Target, a DUF551 domain-containing protein: MDDNGNQWVNVEHRLPESKEGMWSKEVIALTDTGDVFKLSCMGSYWQRTKAFIDSGASKVTHWMPLNYPDD

Starting antibody Fv: VH: QVQLVQSGAEVKKPGSSVKVSCKSSGGIFNNYAISWVRQAPGQGLDWMGGIIAVVDYTAYAQKFQGRVTISADIFSNTAYMELNSLTSEDTAVYFCARGKITPHGVIMDVWGQGTTVTVSS VL: QSALTQPPAVSGTPGQRVTISCSGSDSSFESKRVNWYQQFPGTAPKLLIYSNNKRPSVVPDRFSGSKSGTSASLAISGLQSEDEAEYYCAAPYGNVLGAVFGGGTQLTVL

In silico complex, binder last:
């Protein structure tokens, strides 16, 4: 039986939902460097913010939805 | 080298609130969560909640939901934990800890010295 | 308070190998990674083992961890008097930041 809390979603399993040609809602993203950012994705392409680039990260590995308390 | 320095010991009356601070020196909040863990006298460790300050994400243990508020000021490198509606059962040492964020949980690799909170009438 | 079960006490003599067990209450524990913390009286916990079996460089190699199924274990070889402390296992619980600790094990060195 799995943990009953929120878990990171592996990008290889599932990506944030987006319509073709549109950015997803912003999510909390965990990168290969262990850094955490608020990012959107378009399909499988993740937003490249200045902070993301400066961190030296090459990819997002996991994500989770932003703002859980009312859902 | 990173240190977490907590505010000093407090004596509180039942029904009041306490706010404990946790200042990071030599480090920053990036890549890390700040967790709050308490330890009642002679008892074990009890996770209360935590914050990922850079993305403004907080999470609380169900046991403390509604009584605890965790916040951070990235500008001053300080995290805070406020616990309301105190009872004698809240008498404990309160620790902050820096946690490395991983997809498999948080690794609490640096701990503050602890803040003793005594709740007595 | 805790969903992880540890023996409340273990003891050994200098030079011996001792182990401290940590058991989860259900099958969700099987996929979780366990951390271990050491706490001397009156002090904060210190990270001893992370991700089941990894050791920070400052921790002596006589400390080791393992995990199989619903059970994790901390082993201390070449036991020394300075190892006398309380030991806690921890696992993820409830949310992405959450942890649950075992009840703790007091190690006495005779």
């Amino acid at each position: 039986m799995d943990d009953n809390g929120n878990q990171w979603v592996n990008v290889e399993h599932r990506l944030p939902e987006s319509k073709e040609g549109m950015w997803s809602k912003e999510v909390i993203a965990l990168t290969d460097t262990g850094d955490v950012f608020k990012l959107s994705c378009m399909g499988s392409y993740w937003q490249r913010t200045k902070a993301f680039i400066d961190s030296g990260a090459s990819k997002v590995t996991h994500w989770m939805p932003l703002n859980y308390p009312d859902d | 080298q990173v240190q977490l320095v907590q505010s000093g010991a407090e004596v509180k009356k039942p029904g009041s609130s306490v706010k404990v601070s946790c200042k990071s020196s030599g480090g920053i909040f990036n890549n890390y969560a700040i967790s709050w863990v308490r330890q009642a006298p002679g008892q074990g460790l009890d996770w209360m909640g935590g914050i990922i300050a850079v993305v403004d994400y907080t999470a609380y243990a169900q046991k403390f939901q509604g009584r605890v508020t965790i916040s951070a000021d990235i500008f001053s490198n300080t995290a805070y934990m406020e616990l309301n509606s105190l009872t004698s059962e809240d008498t404990a040492v309160y620790f902050c800890a820096r946690g490395k964020i991983t997809p498999h949980g948080v690794i609490m690799d640096v701990w503050g010295q602890g803040t003793t909170v005594t709740v007595s009438s | 308070q805790s969903a992880l079960t540890q023996p409340p006490a273990v003891s050994g003599t200098p030079g011996q190998r001792v182990t401290i067990s940590c058991s989860g209450s259900d099958s969700s524990f099987e996929s979780k990674r366990v951390n271990w913390y050491q706490q001397f009286p009156g002090t904060a916990p210190k990270l001893l083992i992370y991700s089941n079996n990894k050791r920070p460089s400052v921790v002596p190699d006589r400390f080791s961890g393992s995990k199989s199924g619903t059970s994790a274990s901390l082993a201390i070889s070449g036991l020394q008097s300075e190892d006398e402390a309380e030991y806690y296992c921890a696992a993820p619980y409830g949310n992405v930041l959450g942890a649950v600790f075992g009840g703790g094990t007091q190690l006495t060195v005779l």

The site combined a strand surface of the target (I28, L30, G34 to K38, H62 and M64) with its acidic N-terminal loop, M1 to W8. Antibody residues carry VH or VL, target residues have no chain prefix, and numbering is sequential along each chain. All structures and outcomes were computed predictions, not measurements.

At the start, VH V55, VH Y57, VH I101 and VH P103 covered the largely hydrophobic strand surface, and VH N31 hydrogen-bonded to D35. On the loop, VL K32 formed a salt bridge with D3, while VL G94 and VL V96 made backbone hydrogen bonds. Each step changed the template, meaning the best design up to that point.

VL S28K, in CDR-L1, made the modelled interaction stronger and gave a new template. The serine had grazed M1, D2 and D3, and the lysine was similarly loose against D2, D3 and N4. A positive charge near two aspartates may have helped without a fixed salt bridge, even though VL D26 also came close to the like-charged D3.

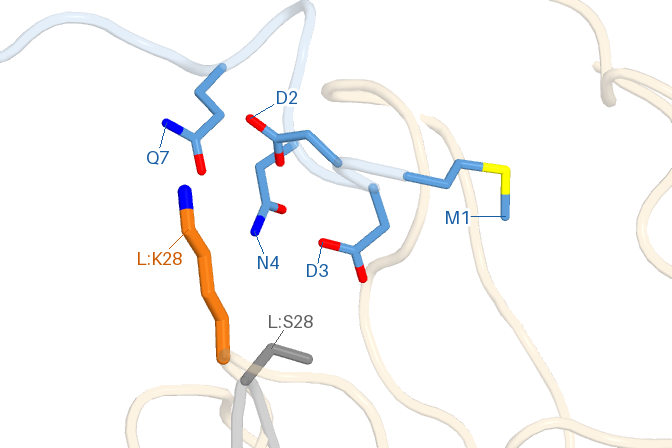
VL S28K beside M1, D2, D3, N4 and Q7, with the old side chain gray, the new one orange and target residues blue. Dashes in these pictures mark polar contacts in a single prediction; the text counts only contacts that most of the models share.

VH V54I + VL G94R was expected to hurt and was dropped. In CDR-H2, the isoleucine just reached V36, where valine had made no lasting contact. In CDR-L3, the glycine's light contacts along D3 to N6 gave way to a backbone hydrogen bond to D3. The arginine found no salt bridge, but neither change could be blamed separately.

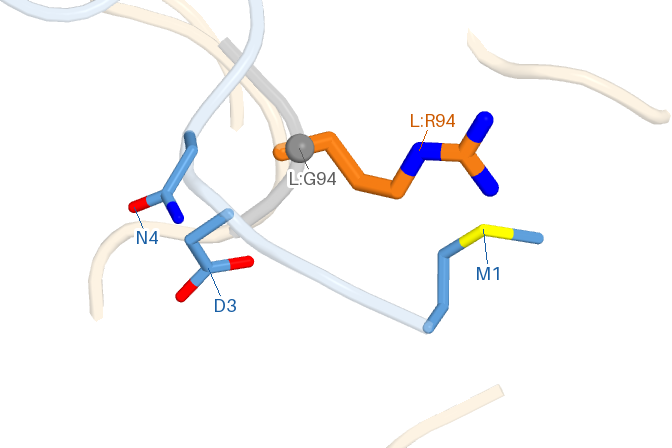
VL G94R with target residues M1, D3 and N4.

With VH Y57I, the modelled interaction became far weaker, so the tyrosine stayed. Its ring, in CDR-H2, had rested against I28 and M64. The variant yielded no reliable pose to inspect, but a shorter, branched side chain plausibly could not span that hydrophobic patch.

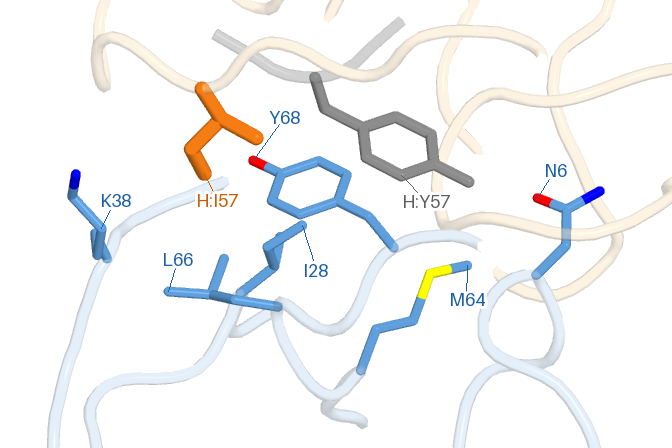
VH Y57I shown with N6, I28, K38, M64, L66 and Y68.

VH N30S + VH V54T strengthened the modelled interaction, and both changes were carried forward. In CDR-H1, the asparagine had lacked a steady partner, whereas serine hydrogen-bonded to D35 and paired its backbone with that of V36. The threonine only brushed V36. Nearby, VH I52 settled against V36, and VH V55 gained a backbone hydrogen bond to K38 while leaving I28. The new bonds along the strand were a likely source of the gain, though the two changes were not separated.

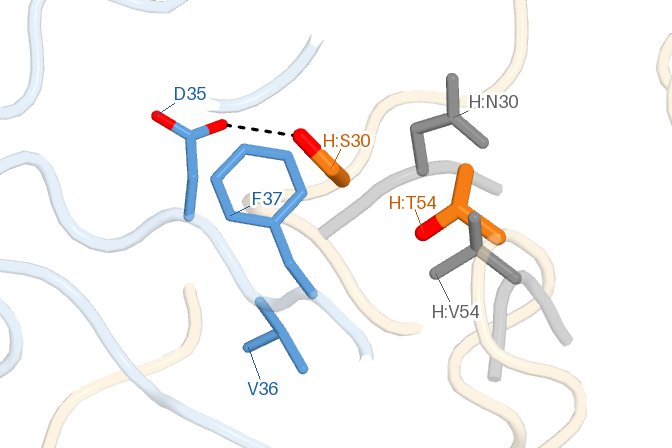
VH N30S + VH V54T alongside D35, V36 and F37.

Next came VH S30N + VL K28S, which weakened the modelled interaction and was not kept. Restoring these starting residues removed the serine's bonds to D35 and V36, along with a hydrogen bond that the lysine had by then formed to the D3 backbone. Either loss could have mattered.

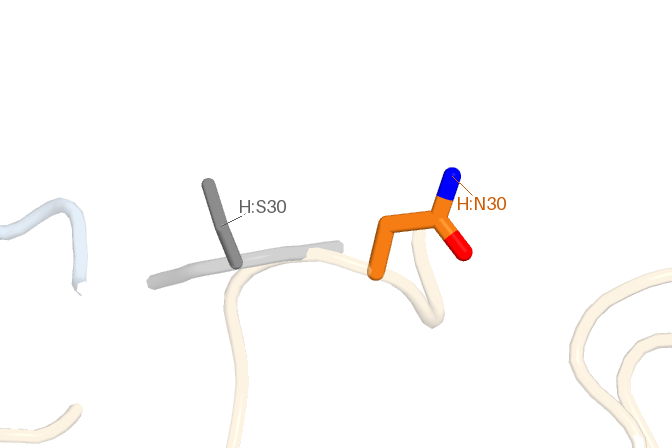
VH S30N, with the old binder laid onto the new pose and no target residue near enough to draw.

VH S30N + VL N95T was also expected to hurt, and the template stood. Again asparagine failed to engage D35 and V36, and VH I52 came off V36. In CDR-L3, threonine kept faint contacts with G5 and Q7 but not N6. The repeated loss at VH 30 suggested that the serine was useful, without isolating it.

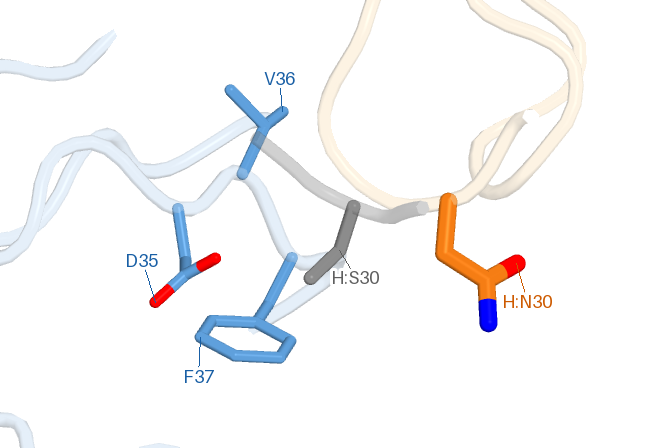
VH S30N near D35, V36 and F37.

VL Y93M left the modelled interaction about the same and was not adopted. The CDR-L3 tyrosine had lain against M1, D2 and D3 and hydrogen-bonded to the D2 backbone, while methionine merely skimmed D3. VL K28 lost its bond to D3, and VL G94 gained a backbone bond to Q7. The ring's contacts seemed dispensable, or else were offset by that rearrangement.

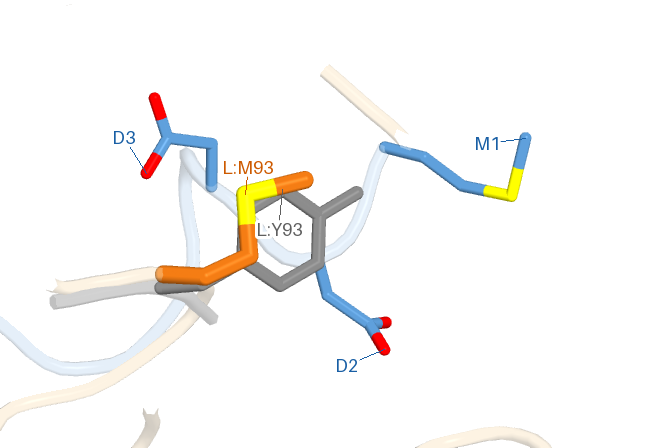
VL Y93M beside M1, D2 and D3.

After VH S30H + VL V96W, the modelled interaction was far weaker, and both were discarded. Histidine kept a hydrogen bond to D35 but lost the backbone pairing with V36. The CDR-L3 valine had nestled against Q7, W8 and M64 with its backbone bonded to that of N6. Tryptophan lost that bond and reached out to Y68, and the pose shifted. The indole was probably too bulky for this spot, although the histidine may have contributed.

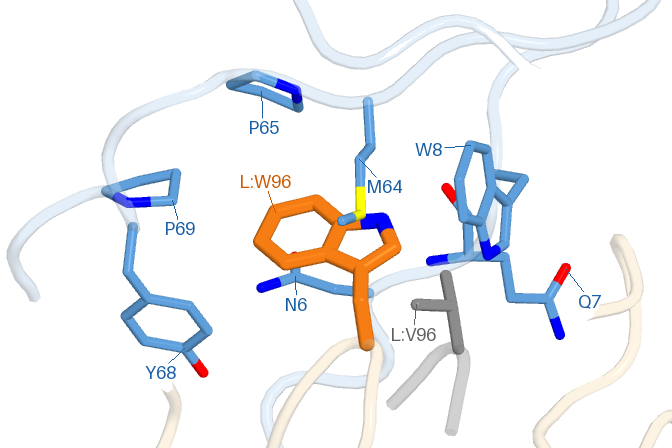
VL V96W among N6, Q7, W8, M64, P65, Y68 and P69.

VL Y93K was expected neither to help nor to hurt, so the template kept its tyrosine. Like methionine, lysine gave up the ring's contacts for a glancing one with D3. VL G94 again bonded to Q7, and VL N95 moved against G5. A positive charge here was evidently not enough to exploit the acidic loop.

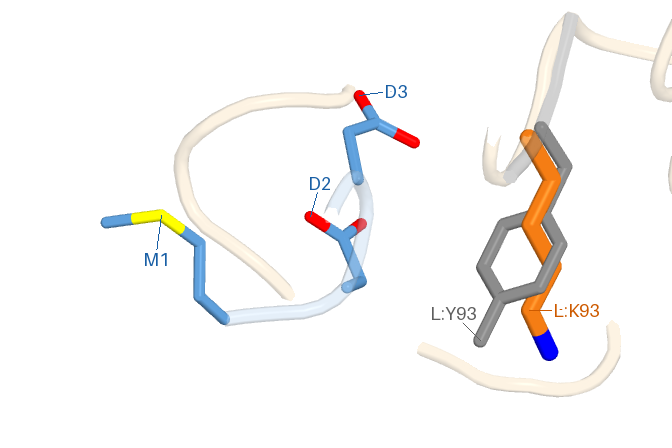
VL Y93K with M1, D2 and D3.

VH N31H + VH I52L made no appreciable difference to the modelled interaction and was set aside. The asparagine had leaned on D35, whereas histidine hydrogen-bonded to it and lay against G34. Leucine lost the isoleucine's contact with V36 and scarcely reached M64, and VH V55 lost its bond to K38. A gain in CDR-H1 may have cancelled a loss in CDR-H2.

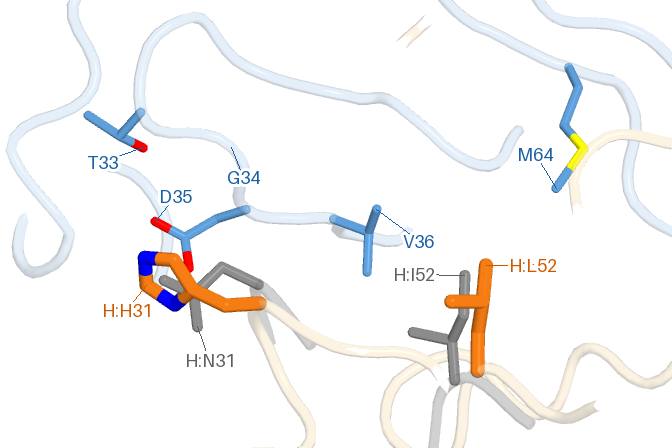
VH N31H + VH I52L with T33, G34, D35, V36 and M64.

VL Y93R made the modelled interaction stronger and entered the template. Arginine replaced the tyrosine's packing and hydrogen bond with only light contact to D2 and D3. The neighbouring adjustments matched those seen with lysine, except that VL D26 no longer sat close to D3. Reduced repulsion or the broader guanidinium group might have mattered, but the contacts did not clearly explain the advantage over lysine.

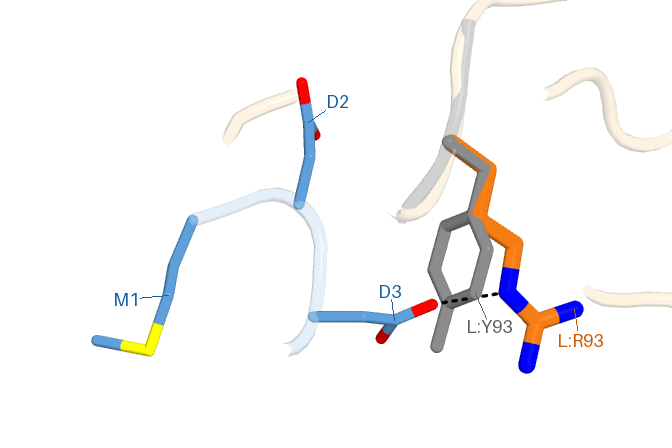
VL Y93R next to M1, D2 and D3.

VH T54I + VL P92R was expected to hurt greatly and went no further. The threonine had only grazed V36, the CDR-L3 proline had no regular target contact, and the variant could not be placed with confidence. The proline may have shaped its loop for binding, though isoleucine at VH 54 had also been part of an earlier weaker pair.

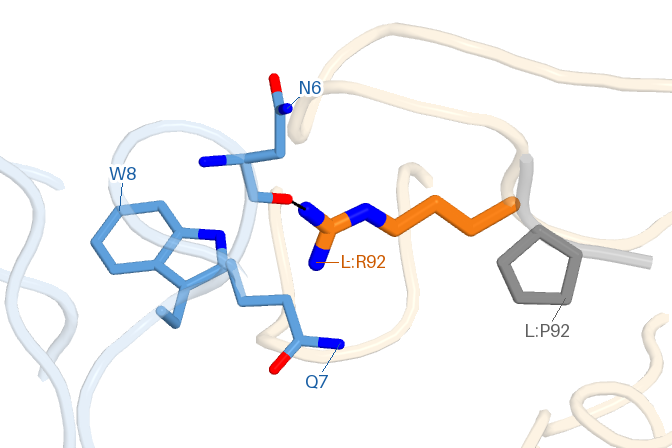
VL P92R shown with N6, Q7 and W8.

VH S30E + VL R93I weakened the modelled interaction sharply, leaving the template as it was. Glutamate made neither of the serine's bonds to D35 and V36, and VH I52 lost V36. Isoleucine retained a faint contact with D2 but not D3. Both changes made the antibody more negative near target aspartates, a plausible shared cost.

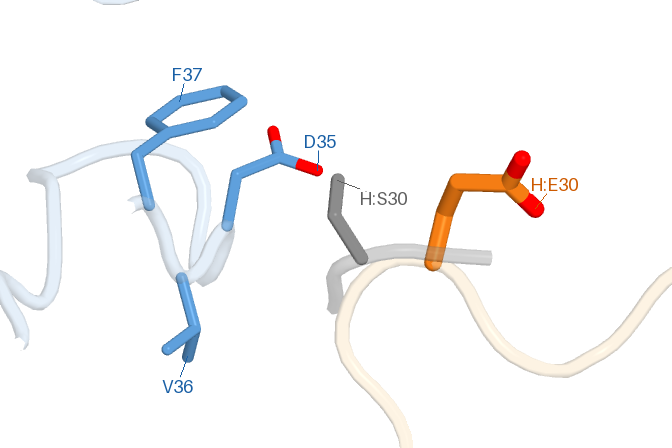
VH S30E near D35, V36 and F37.

VH N31R + VL K28R was expected to help, and the pair became the template. At VH 31, asparagine had contacted D35 through packing and a backbone hydrogen bond. Arginine lay along G34 and D35 and formed a salt bridge with the latter, while VH V55 regained I28. At VL 28, a slight contact with D2 merely extended to M1. The salt bridge was the more obvious explanation, but it was not tested alone.

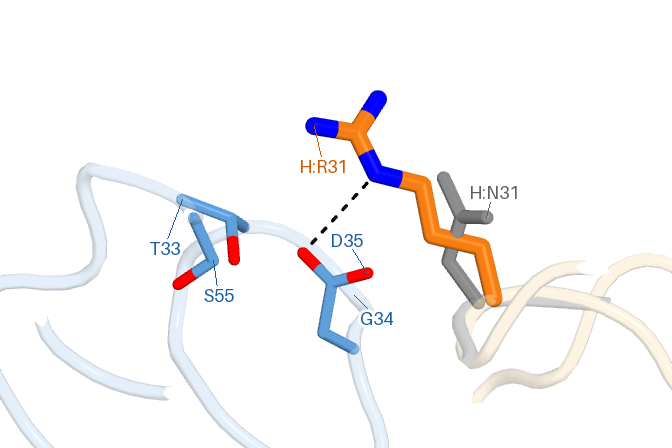
VH N31R with T33, G34, D35 and S55.

With VH S30D + VL F29S, the modelled interaction held about steady, and neither change was taken up. Aspartate lost both serine hydrogen bonds and hardly met D35, while VL 29 had no steady target contact before or after. The contacts did not explain this tolerance, though the neighbouring VH R31 may have made the serine's bonds less necessary.

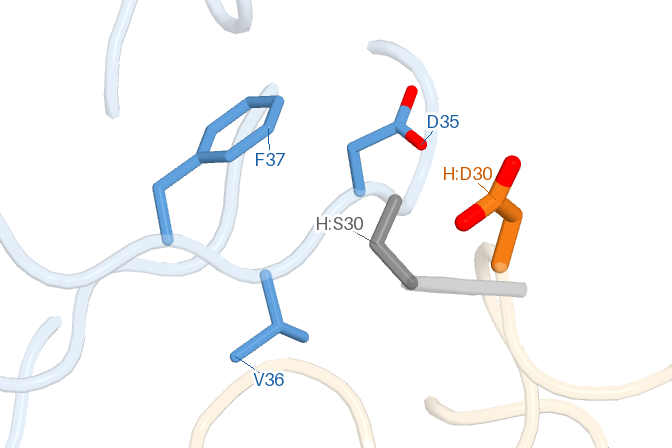
VH S30D beside D35, V36 and F37.

VL V96L made the modelled interaction far weaker, so valine remained. Leucine preserved the backbone bond to N6 and the packing against W8 and M64, but lost Q7, and VH I52 came away from V36. So large a penalty for one added carbon suggested a tight requirement for valine's compact, beta-branched shape, beyond what the lost contacts alone conveyed.

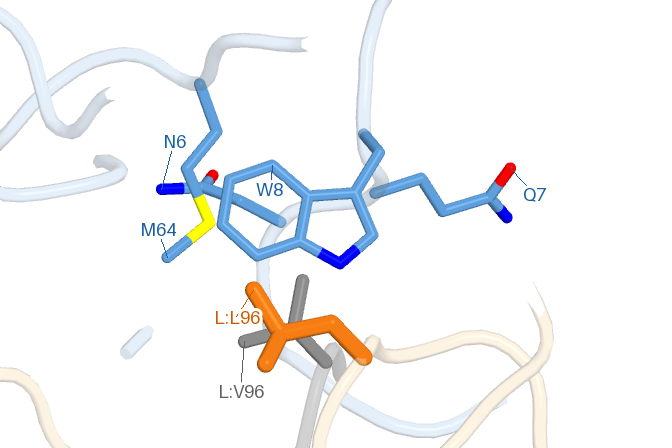
VL V96L among N6, Q7, W8 and M64.

VH S30T + VH P103T was expected to hurt and was left out. Despite its hydroxyl, threonine at VH 30 reproduced neither serine bond and only brushed D35. In CDR-H3, proline had covered L30 and H62, whereas its replacement kept H62 and exchanged L30 for W8, which VH I101 also reached. The cost could have come from either position.

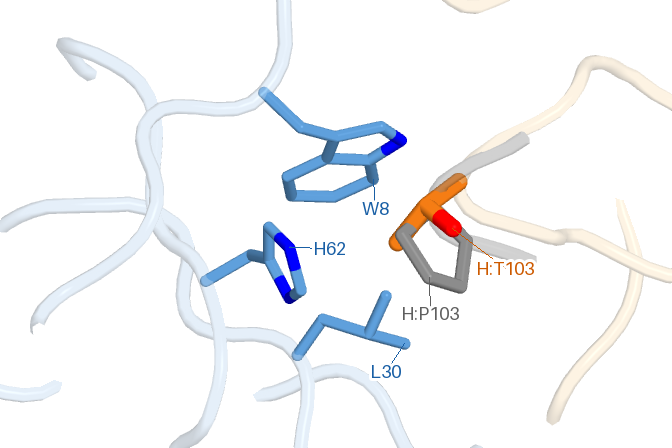
VH P103T with W8, L30 and H62.

VH Y57T + VL V96L gave a far weaker modelled interaction and was rejected. Threonine held I28 but lost the tyrosine's contact with M64, and leucine lost both Q7 and the backbone bond to N6. The pose shifted, and VH V55 left I28. Because the leucine had been very damaging alone, the threonine's share was uncertain.

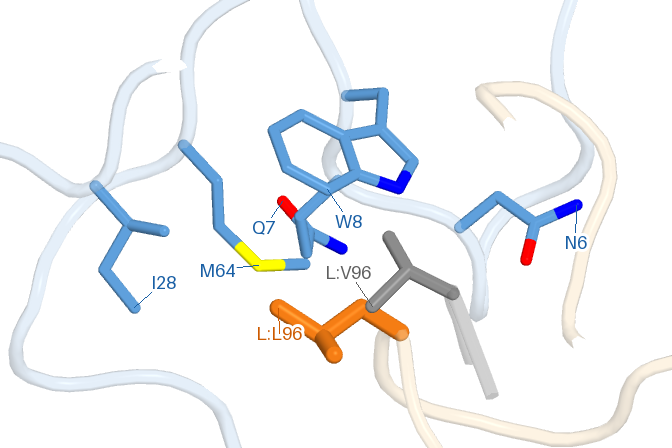
VL V96L shown with N6, Q7, W8, I28 and M64.

The best design was the template carrying VH N30S + VH N31R + VH V54T + VL S28R + VL Y93R. Its modelled interaction was far stronger than that of the start, and its interface was predicted with confidence.

Final antibody Fv: VH: QVQLVQSGAEVKKPGSSVKVSCKSSGGIFSRYAISWVRQAPGQGLDWMGGIIATVDYTAYAQKFQGRVTISADIFSNTAYMELNSLTSEDTAVYFCARGKITPHGVIMDVWGQGTTVTVSS VL: QSALTQPPAVSGTPGQRVTISCSGSDSRFESKRVNWYQQFPGTAPKLLIYSNNKRPSVVPDRFSGSKSGTSASLAISGLQSEDEAEYYCAAPRGNVLGAVFGGGTQLTVL

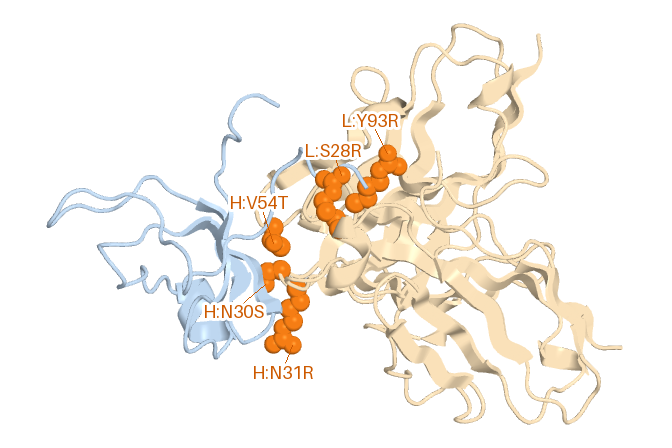
The whole final complex, with the target pale blue, the antibody pale orange and side chains that differ from the start as orange spheres.

Overall, the predictions favored a closely fitted hydrophobic core. They wanted valine at VL 96, against Q7, W8 and M64 and backbone-bonded to N6, and tyrosine at VH 57, across I28 and M64. Single changes at either position were very costly. VH I52, VH V55, VH I101 and VH P103 completed the nonpolar cover, though their individual roles were not tested.

Around that core, the predictions favored hydrogen bonds and positive charge facing the target's aspartates. Serine at VH 30 bonded to D35 and V36, and arginine at VH 31 bridged to D35, both supported only by paired changes. Near D2 and D3, a basic residue suited VL 28, and arginine suited VL 93 better than lysine did. The clearest things to avoid were a larger side chain at VL 96 and loss of the ring at VH 57. Paired changes also argued, less firmly, against replacing VL P92, VL G94 or VH P103, and against most replacements of VH S30, where only aspartate, tried beside VH R31, appeared to be tolerated.